Changes to a minibinder against a CheX-like domain protein

The target is a chemotaxis phosphatase CheX-like domain-containing protein from a candidate division Zixibacteria bacterium: MDNKRIMEAINETVSNVLEQTAFMFPESIDMASGVAFEDFEYILVKLNFSGDKAGEVKMIMPVDFCAELSANLLGEDIGDVDPEENNFDSAKELLNIVSGQLLVNLFGDEVLFNLTDLEMKKLEEEAFFSIIEGCEYHCCMVDEYPVITIFDLQEITDECQSISS

The starting design is a 90-residue minibinder: SPEEQRVFEEAVEILRRISHGEIDEVIDEYLALFREQGFPEVAAAAEARYEAYRREGTPEALRDAEKFMLDAMRAFLRGNPGRLARLARQ

Co-folded model of the target and the binder:
Amino acid sequence: MDNKRIMEAINETVSNVLEQTAFMFPESIDMASGVAFEDFEYILVKLNFSGDKAGEVKMIMPVDFCAELSANLLGEDIGDVDPEENNFDSAKELLNIVSGQLLVNLFGDEVLFNLTDLEMKKLEEEAFFSIIEGCEYHCCMVDEYPVITIFDLQEITDECQSISS
Amino acid sequence: SPEEQRVFEEAVEILRRISHGEIDEVIDEYLALFREQGFPEVAAAAEARYEAYRREGTPEALRDAEKFMLDAMRAFLRGNPGRLARLARQ
Repeated sequence: MDNKRIMEAINETVSNVLEQTAFMFPESIDMASGVAFEDFEYILVKLNFSGDKAGEVKMIMPVDFCAELSANLLGEDIGDVDPEENNFDSAKELLNIVSGQLLVNLFGDEVLFNLTDLEMKKLEEEAFFSIIEGCEYHCCMVDEYPVITIFDLQEITDECQSISS
Repeated sequence: SPEEQRVFEEAVEILRRISHGEIDEVIDEYLALFREQGFPEVAAAAEARYEAYRREGTPEALRDAEKFMLDAMRAFLRGNPGRLARLARQ
């Protein structure tokens, strides 16, 4: 799969989901100079997908972005959302929606995927930079916040299970 | 309600333009919308921050005005009058 197509699909998917569900209008940045990544504390959320294709989707976003996302995605009052309680339900929800729509964008709506092994954790600064230096990633700016998406596609696991219904 | 849908679509368009740095182009529409929708305190708070930005011209004043305007419009689109009231007091 062409990496440029993957990045375009991520950009379309993340933008559409954030616009439609949270009234946020991201701007894609590649090779972004001037982004102060070290100004934020980050949450990593990830899941595996399996089916005709298999792989992993990760998102990395600031803790403070998760609080604003909860207000906009879940309808919670931002003053009632405590970042210290690590309110990550909004990040998990965003990852689920983005992953489902991204797979449809890349592979069509006839291909069925299972999404499993949803995990989230707070990233230490060294872990954050190790990840973004080690792989191809998509980044967009949502207001002042960088939001990162990583799509990792593995080998085709089973071609004999194509069932239409 | 066609009127509610028109207001919603106008609010979304203003919000997108703010997100893309067009606050100078949309400030009049922004203030008019909040005044017409019964939130004059939000309009006043936004206007005060916008005027401070225009006087000072600093990136910090711009970011403060943009953040307030974004937060208030998102709260309006979500139908959260409690948050709108809290934002207007700050």

The target site combines a hydrophobic loop (F23, M24, F25), a helix bearing A71, N72 and L73, and several acidic residues (E27, E68, E76, D77, D143, E144). Binder helix 1 lies against the loop, helix 4 reaches from it to target E68 and D143, and helix 5 meets target D77. All structures and binding effects described here are computed, not measured. Each candidate is made from, and compared with, the best design so far, called the parent.

Candidate 1. The change is F to L at position 8 in helix 1, where the ring rests against target F23. Relative to the parent, the candidate is predicted to bind about the same, and it is not kept. L8 has no steady contact, while binder R63 reaches target E144 and binder R83 pairs with target E68. The ring appears dispensable, or these new contacts offset its loss.

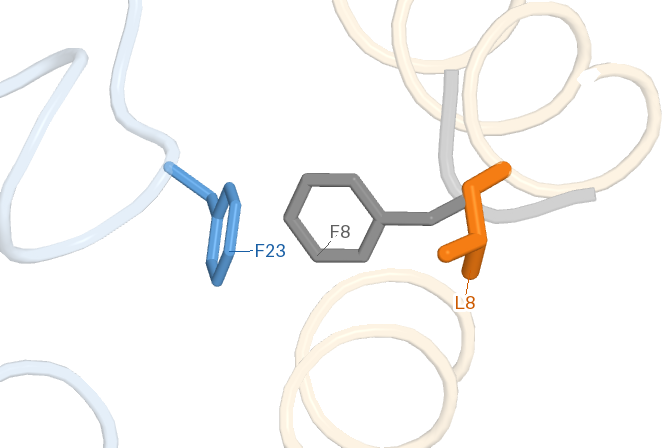
F to L at position 8 beside target F23, with the old side chain gray, the new one orange and the target blue. Each close-up shows one of several predicted models, with close polar atoms joined by dashes; only those that persist from model to model count as bonds in the text.

Candidate 2. The change is L to N at position 70 in helix 4, where leucine lies against target D143. The model estimates that this diminishes binding, so the parent stays. No reliable pose emerges, leaving no contacts to explain the result.

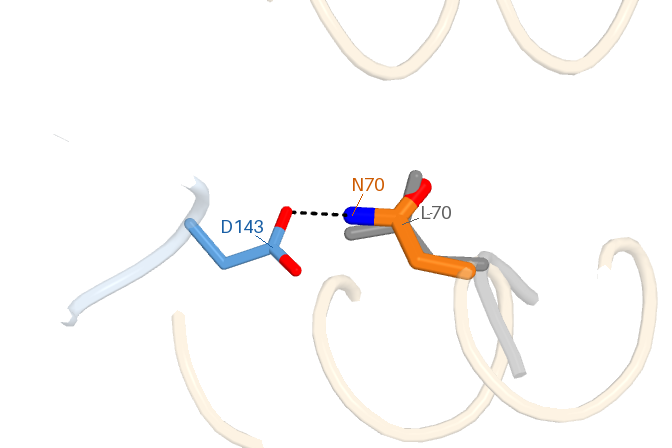
L to N at position 70, with target D143.

Candidate 3. The changes are R to G at position 74 in helix 4 and R to M at position 86 in helix 5. Binder R74 hydrogen-bonds to the target F23 backbone, touches target F23, M24 and N72, and forms a salt bridge with target D143. Binder R86 pairs with target D77. Together the changes are predicted to weaken binding and are dropped. The pose becomes uncertain. Losing charge partners for the acidic surface is a plausible cause, and glycine may loosen the helix, but neither change is isolated.

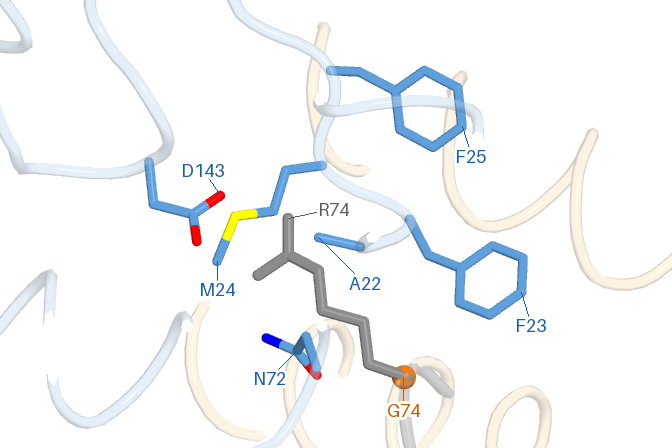
R to G at position 74, laid onto the parent's pose, with target A22, F23, M24, F25, N72 and D143.

Candidate 4. The change is L to S at position 70, replacing the leucine beside target D143. In this variant, the modelled association is about as strong as in the parent, which stays. S70 makes no steady contact, and binder R74 loses its contacts with target M24 and D143. Leucine's bulk thus seems unnecessary, though why serine is tolerated and asparagine is not remains unclear.

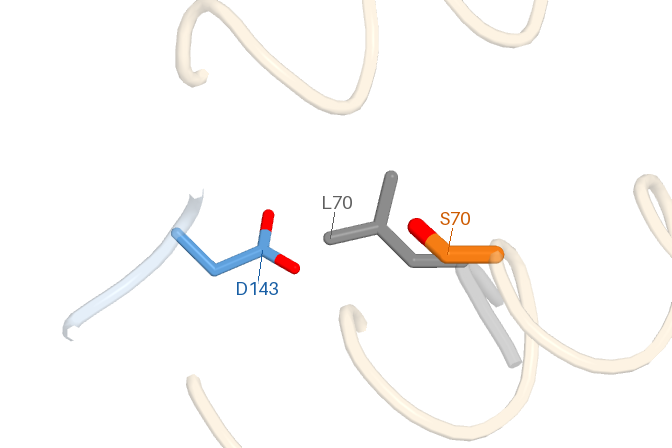
L to S at position 70, with target D143.

Candidate 5. The change is H to L at position 20 in helix 1, where histidine touches target E27. With leucine in place, predicted binding is weaker than for the parent, and H20 is retained. The binder cannot be placed with confidence. A wholly nonpolar side chain may be a poor neighbor for the glutamate.

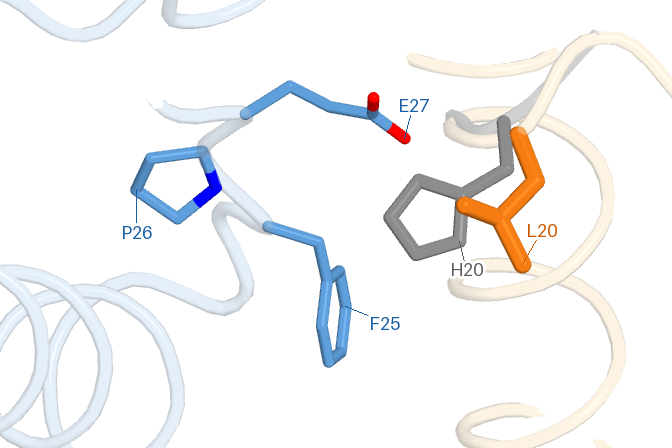
H to L at position 20, laid onto the parent's pose, with target F25, P26 and E27.

Candidate 6. The changes are R to H at position 74 and L to E at position 77, both in helix 4. Binder R74 links the target's hydrophobic loop, N72 and D143, while binder L77 sits against target F23. The computed effect on binding is a reduction, and neither change is kept. No dependable pose is found. Histidine lacks arginine's reach and steady charge, and glutamate puts a charge beside a hydrophobic ring, so either could be responsible.

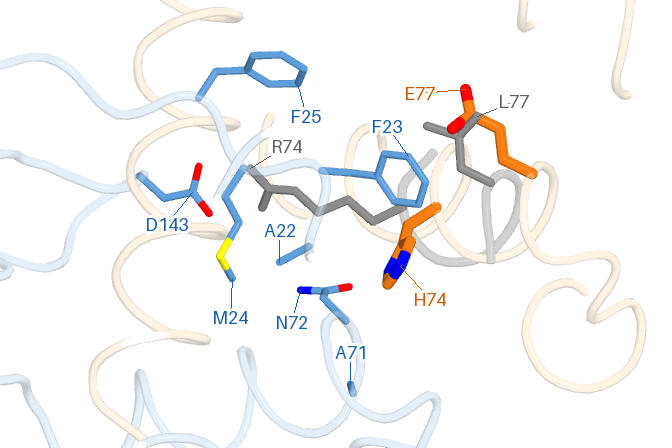
R to H at position 74 and L to E at position 77, laid onto the parent's pose, with target A22, F23, M24, F25, A71, N72 and D143.

Candidate 7. The change is F to Q at position 8, replacing the ring that meets target F23. Relative to the parent, this is expected to bind about the same, so F8 stays. Q8 has no lasting contact, and binder L70 leaves target D143. However, binder V12 now meets target F23 and binder R86 settles against target D77. The valine may cover for the missing ring.

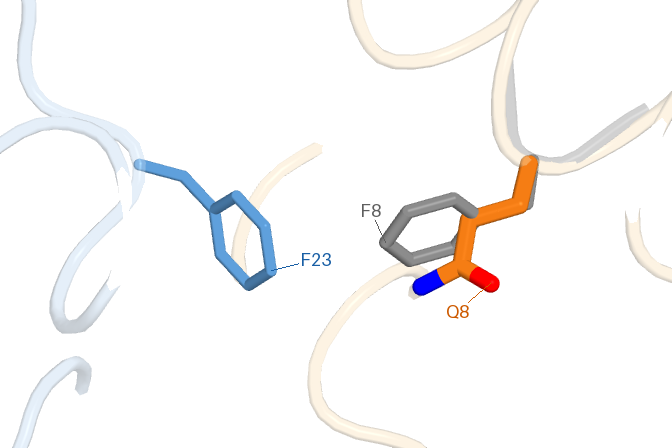
F to Q at position 8, with target F23.

Candidate 8. The change is L to H at position 15 in helix 1, where leucine touches target F23 and F25. The model estimates diminished binding, and the parent stands. The pose is unresolved, but a rigid, polar ring may fit poorly against these two phenylalanines.

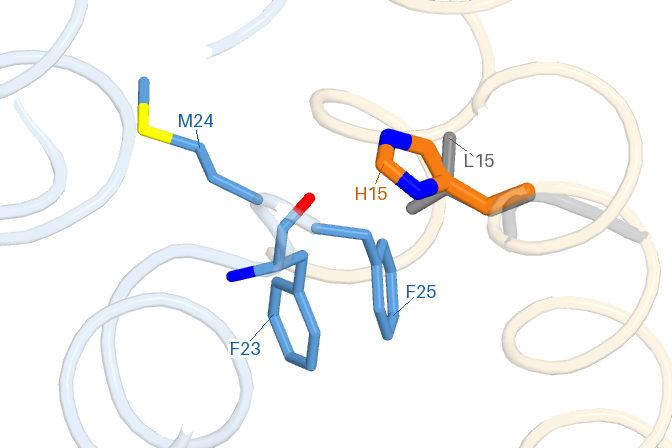
L to H at position 15, laid onto the parent's pose, with target F23, M24 and F25.

Candidate 9. The change is R to M at position 78 in helix 4, where arginine touches target F23 and hydrogen-bonds to the target N72 backbone. This is predicted to strengthen binding, and the candidate becomes the parent. M78 lies against both residues without the hydrogen bond. Binder V12, R63 and R83 gain contacts with target F23, E144 and E68, respectively. A flexible, uncharged chain probably suits the surroundings of target F23 better than a charged one.

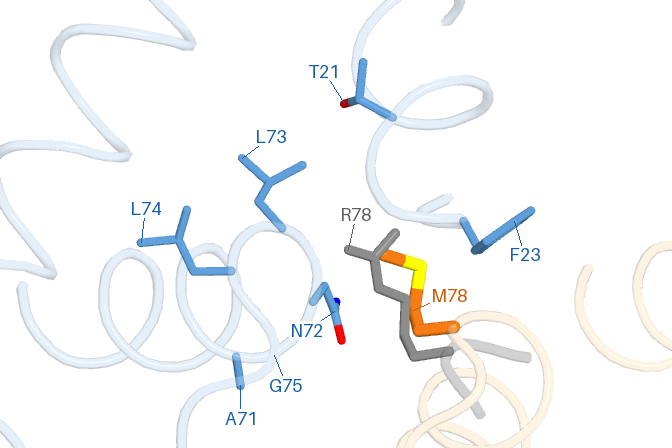
R to M at position 78, with target T21, F23, A71, N72, L73, L74 and G75.

Candidate 10. The change is L to R at position 70, where leucine contacts target D143. In this variant, the modelled association is stronger than in the parent, and the change is carried forward. R70 still lies against target D143 and adds a salt bridge to it. The likely benefit is a complementary charge, which neither asparagine nor serine supplies.

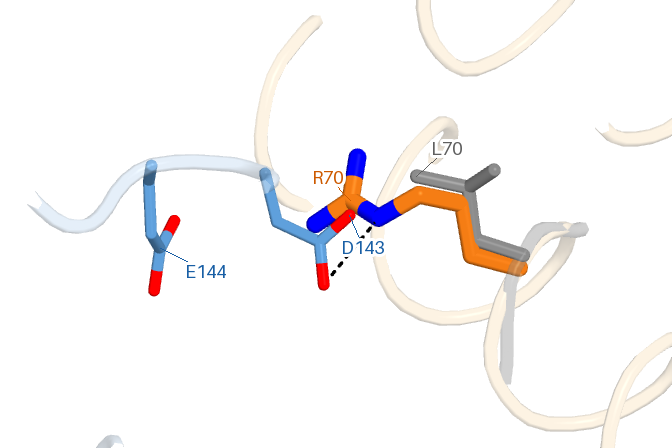
L to R at position 70, with target D143 and E144.

Candidate 11. The changes are L to A at position 15 and H to Y at position 20. In the parent, L15 touches target F23 and F25, while H20 only grazes the latter. With both changes in place, predicted binding is stronger, and both are adopted. A15 keeps contact with target F25, Y20 lies against target F25 and E27, and binder R86 trades packing against target D77 for a salt bridge with target E76. Tyrosine's ring and hydroxyl may suit this aromatic and acidic patch, while alanine may fit where histidine does not. Their contributions cannot be separated.

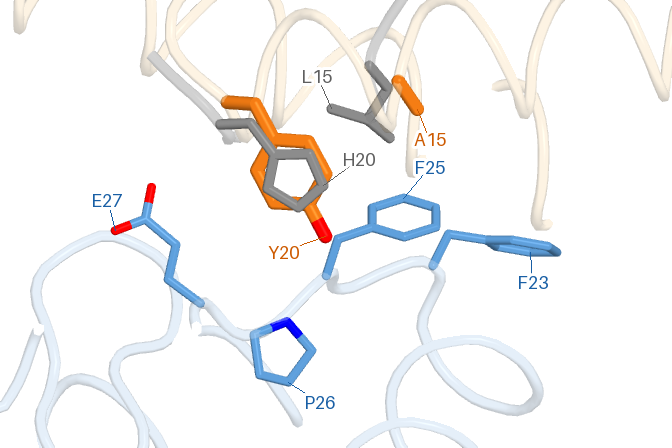
H to Y at position 20 and L to A at position 15, with target F23, F25, P26 and E27.

Candidate 12. The change is K to Y at position 67 in helix 4, where lysine forms a salt bridge with target E68. The computed effect on binding is a reduction, so K67 stays. Y67 touches and hydrogen-bonds to target E144, and binder R70 and R86 also gain contacts. Yet binder Y20, R74 and M78 lose target F25, N72 and L73, respectively. The gains apparently do not repay the lost charge pair and packing.

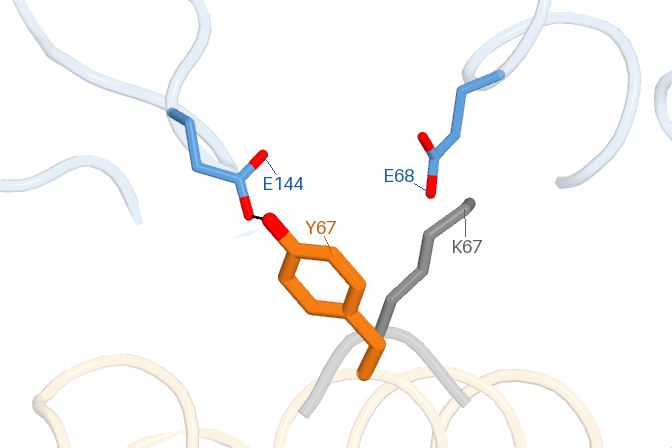
K to Y at position 67, with target E68 and E144.

Candidate 13. The change is R to M at position 16 in helix 1, where arginine lies against target F25. Relative to the parent, this is predicted to bind far worse, and it is discarded. M16 still touches target F25, but the pose shifts, and binder A15, R74 and R83 lose target F25, N72 and A71, respectively. Arginine may help set the binder's orientation in a way that hydrophobic contact alone cannot.

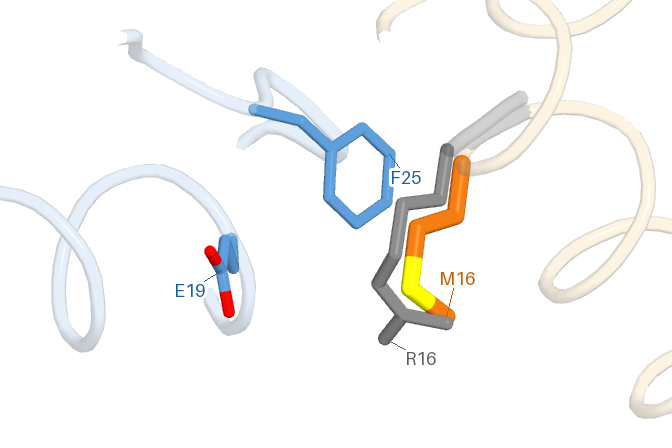
R to M at position 16, with target E19 and F25.

Candidate 14. The change is R to L at position 83 in helix 5, where arginine rests on target A71. The model estimates greatly diminished binding, and R83 is retained. L83 finds no steady partner, and binder R74, M78 and R86 lose target N72, L73 and E76, respectively. Arginine's length and charge probably help seat this end of the binder near the acidic surface.

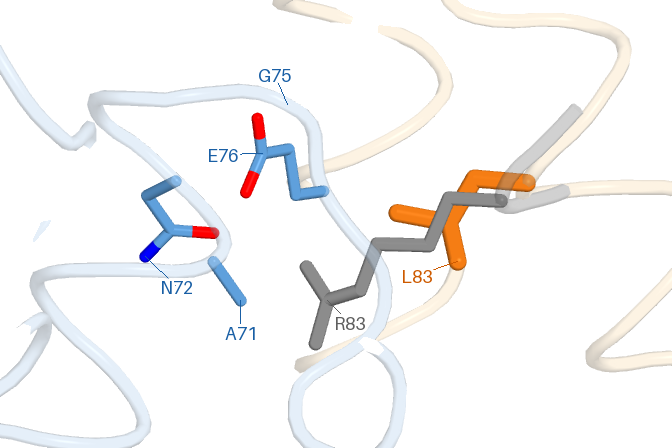
R to L at position 83, with target A71, N72, G75 and E76.

Candidate 15. The change is G to N at position 82 in helix 5, where glycine has no steady target contact. This is predicted to weaken binding and is not kept. N82 likewise has no partner. Binder R70 and R83 gain salt bridges, while binder R86 gives up its bridge with target E76 to lie against target D77. These contacts do not clearly explain the result.

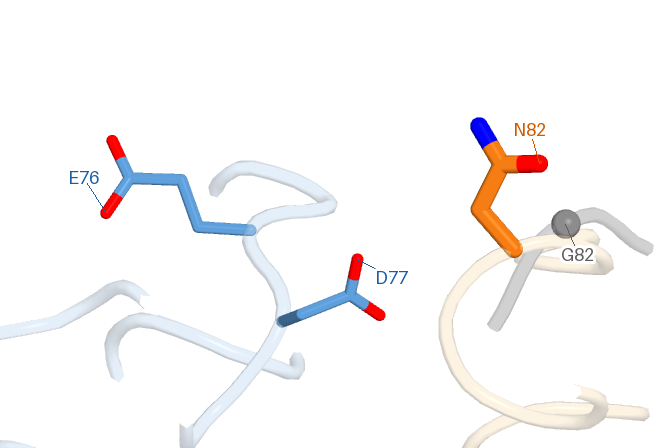
G to N at position 82, with target E76 and D77.

Candidate 16. The change is D to T at position 71 in helix 4, where aspartate sits near the likewise negative target E68. In this variant, the modelled association is stronger, making it the new parent. T71 has no steady contact, but binder R70 gains salt bridges with target E68 and E144, and binder R83 hydrogen-bonds to the target E76 backbone. Binder A15 loses target F25, and binder R86 loses its bridge with target E76. Relief of charge repulsion is the likely benefit.

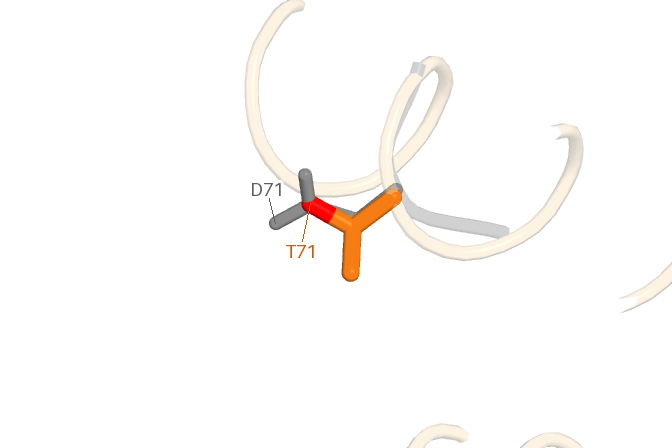
D to T at position 71, with no target residue close enough to be drawn.

Candidate 17. The change is M to R at position 78, restoring the starting residue where methionine touches target F23 and L73. With arginine in place, predicted binding is weaker, so M78 stays. R78 meets target G75 instead, binder R83 exchanges target G75 and E76 for a hydrogen bond to target N72, and binder R70 loses target E68. As in candidate 9, this position seems to prefer a nonpolar chain.

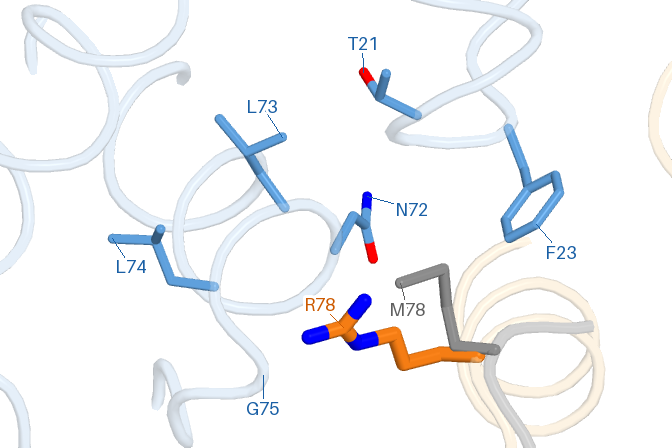
M to R at position 78, with target T21, F23, N72, L73, L74 and G75.

Candidate 18. The change is A to S at position 75 in helix 4, where alanine only brushes target N72. The computed effect on binding is roughly neutral, and the parent stays. S75 is just as peripheral. Binder N80 gains contacts with the target N72 backbone and G75, while binder R70 loses its bridge with target E68, perhaps an even exchange.

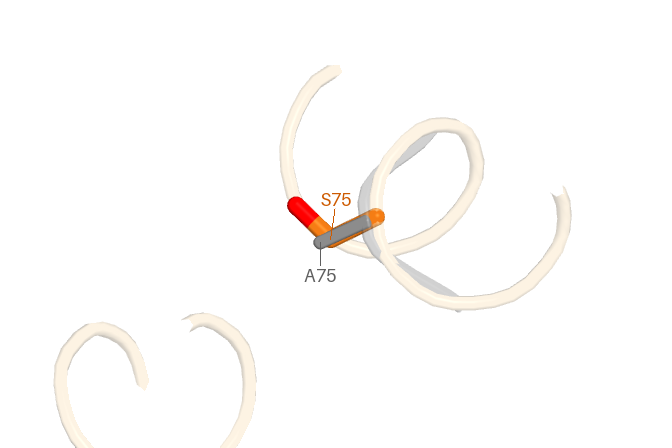
A to S at position 75, with no target residue close enough to be drawn.

The best design overall is candidate 16: SPEEQRVFEEAVEIARRISYGEIDEVIDEYLALFREQGFPEVAAAAEARYEAYRREGTPEALRDAEKFMRTAMRAFLMGNPGRLARLARQ

It carries L to A at position 15, H to Y at position 20, L to R at position 70, D to T at position 71 and R to M at position 78. Its interface is modelled with confidence, and it is predicted to bind far better than the starting design.

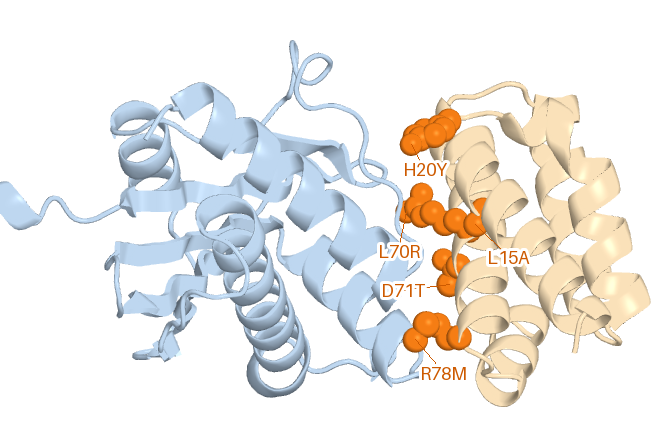
The whole final complex, with the target pale blue, the binder pale orange and the side chains that differ from the start as orange spheres.

The predictions favor a binder that covers the target's two loop phenylalanines. Binder F8, V12, L77 and M78 surround target F23, with methionine preferred over arginine at position 78 and some freedom at position 8. Binder V12, R16, S19 and Y20 cover target F25. Position 16 strongly favors arginine over methionine, while alanine at 15 and tyrosine at 20 are supported only as a pair.

Around this patch, the predictions favor long, positive side chains. Binder K67 and R70 pair with target E68, and R70 also reaches target D143 and E144. Binder R83 lies along target A71, G75 and E76. Binder R74 ties the target F23 backbone to target D143, and binder R86 pairs with target D77, although these two arginines are tested only in double changes. The predictions disfavor an acidic residue at binder position 71, histidine at 15, leucine at 20 or 83, tyrosine at 67, and asparagine at 70 or 82.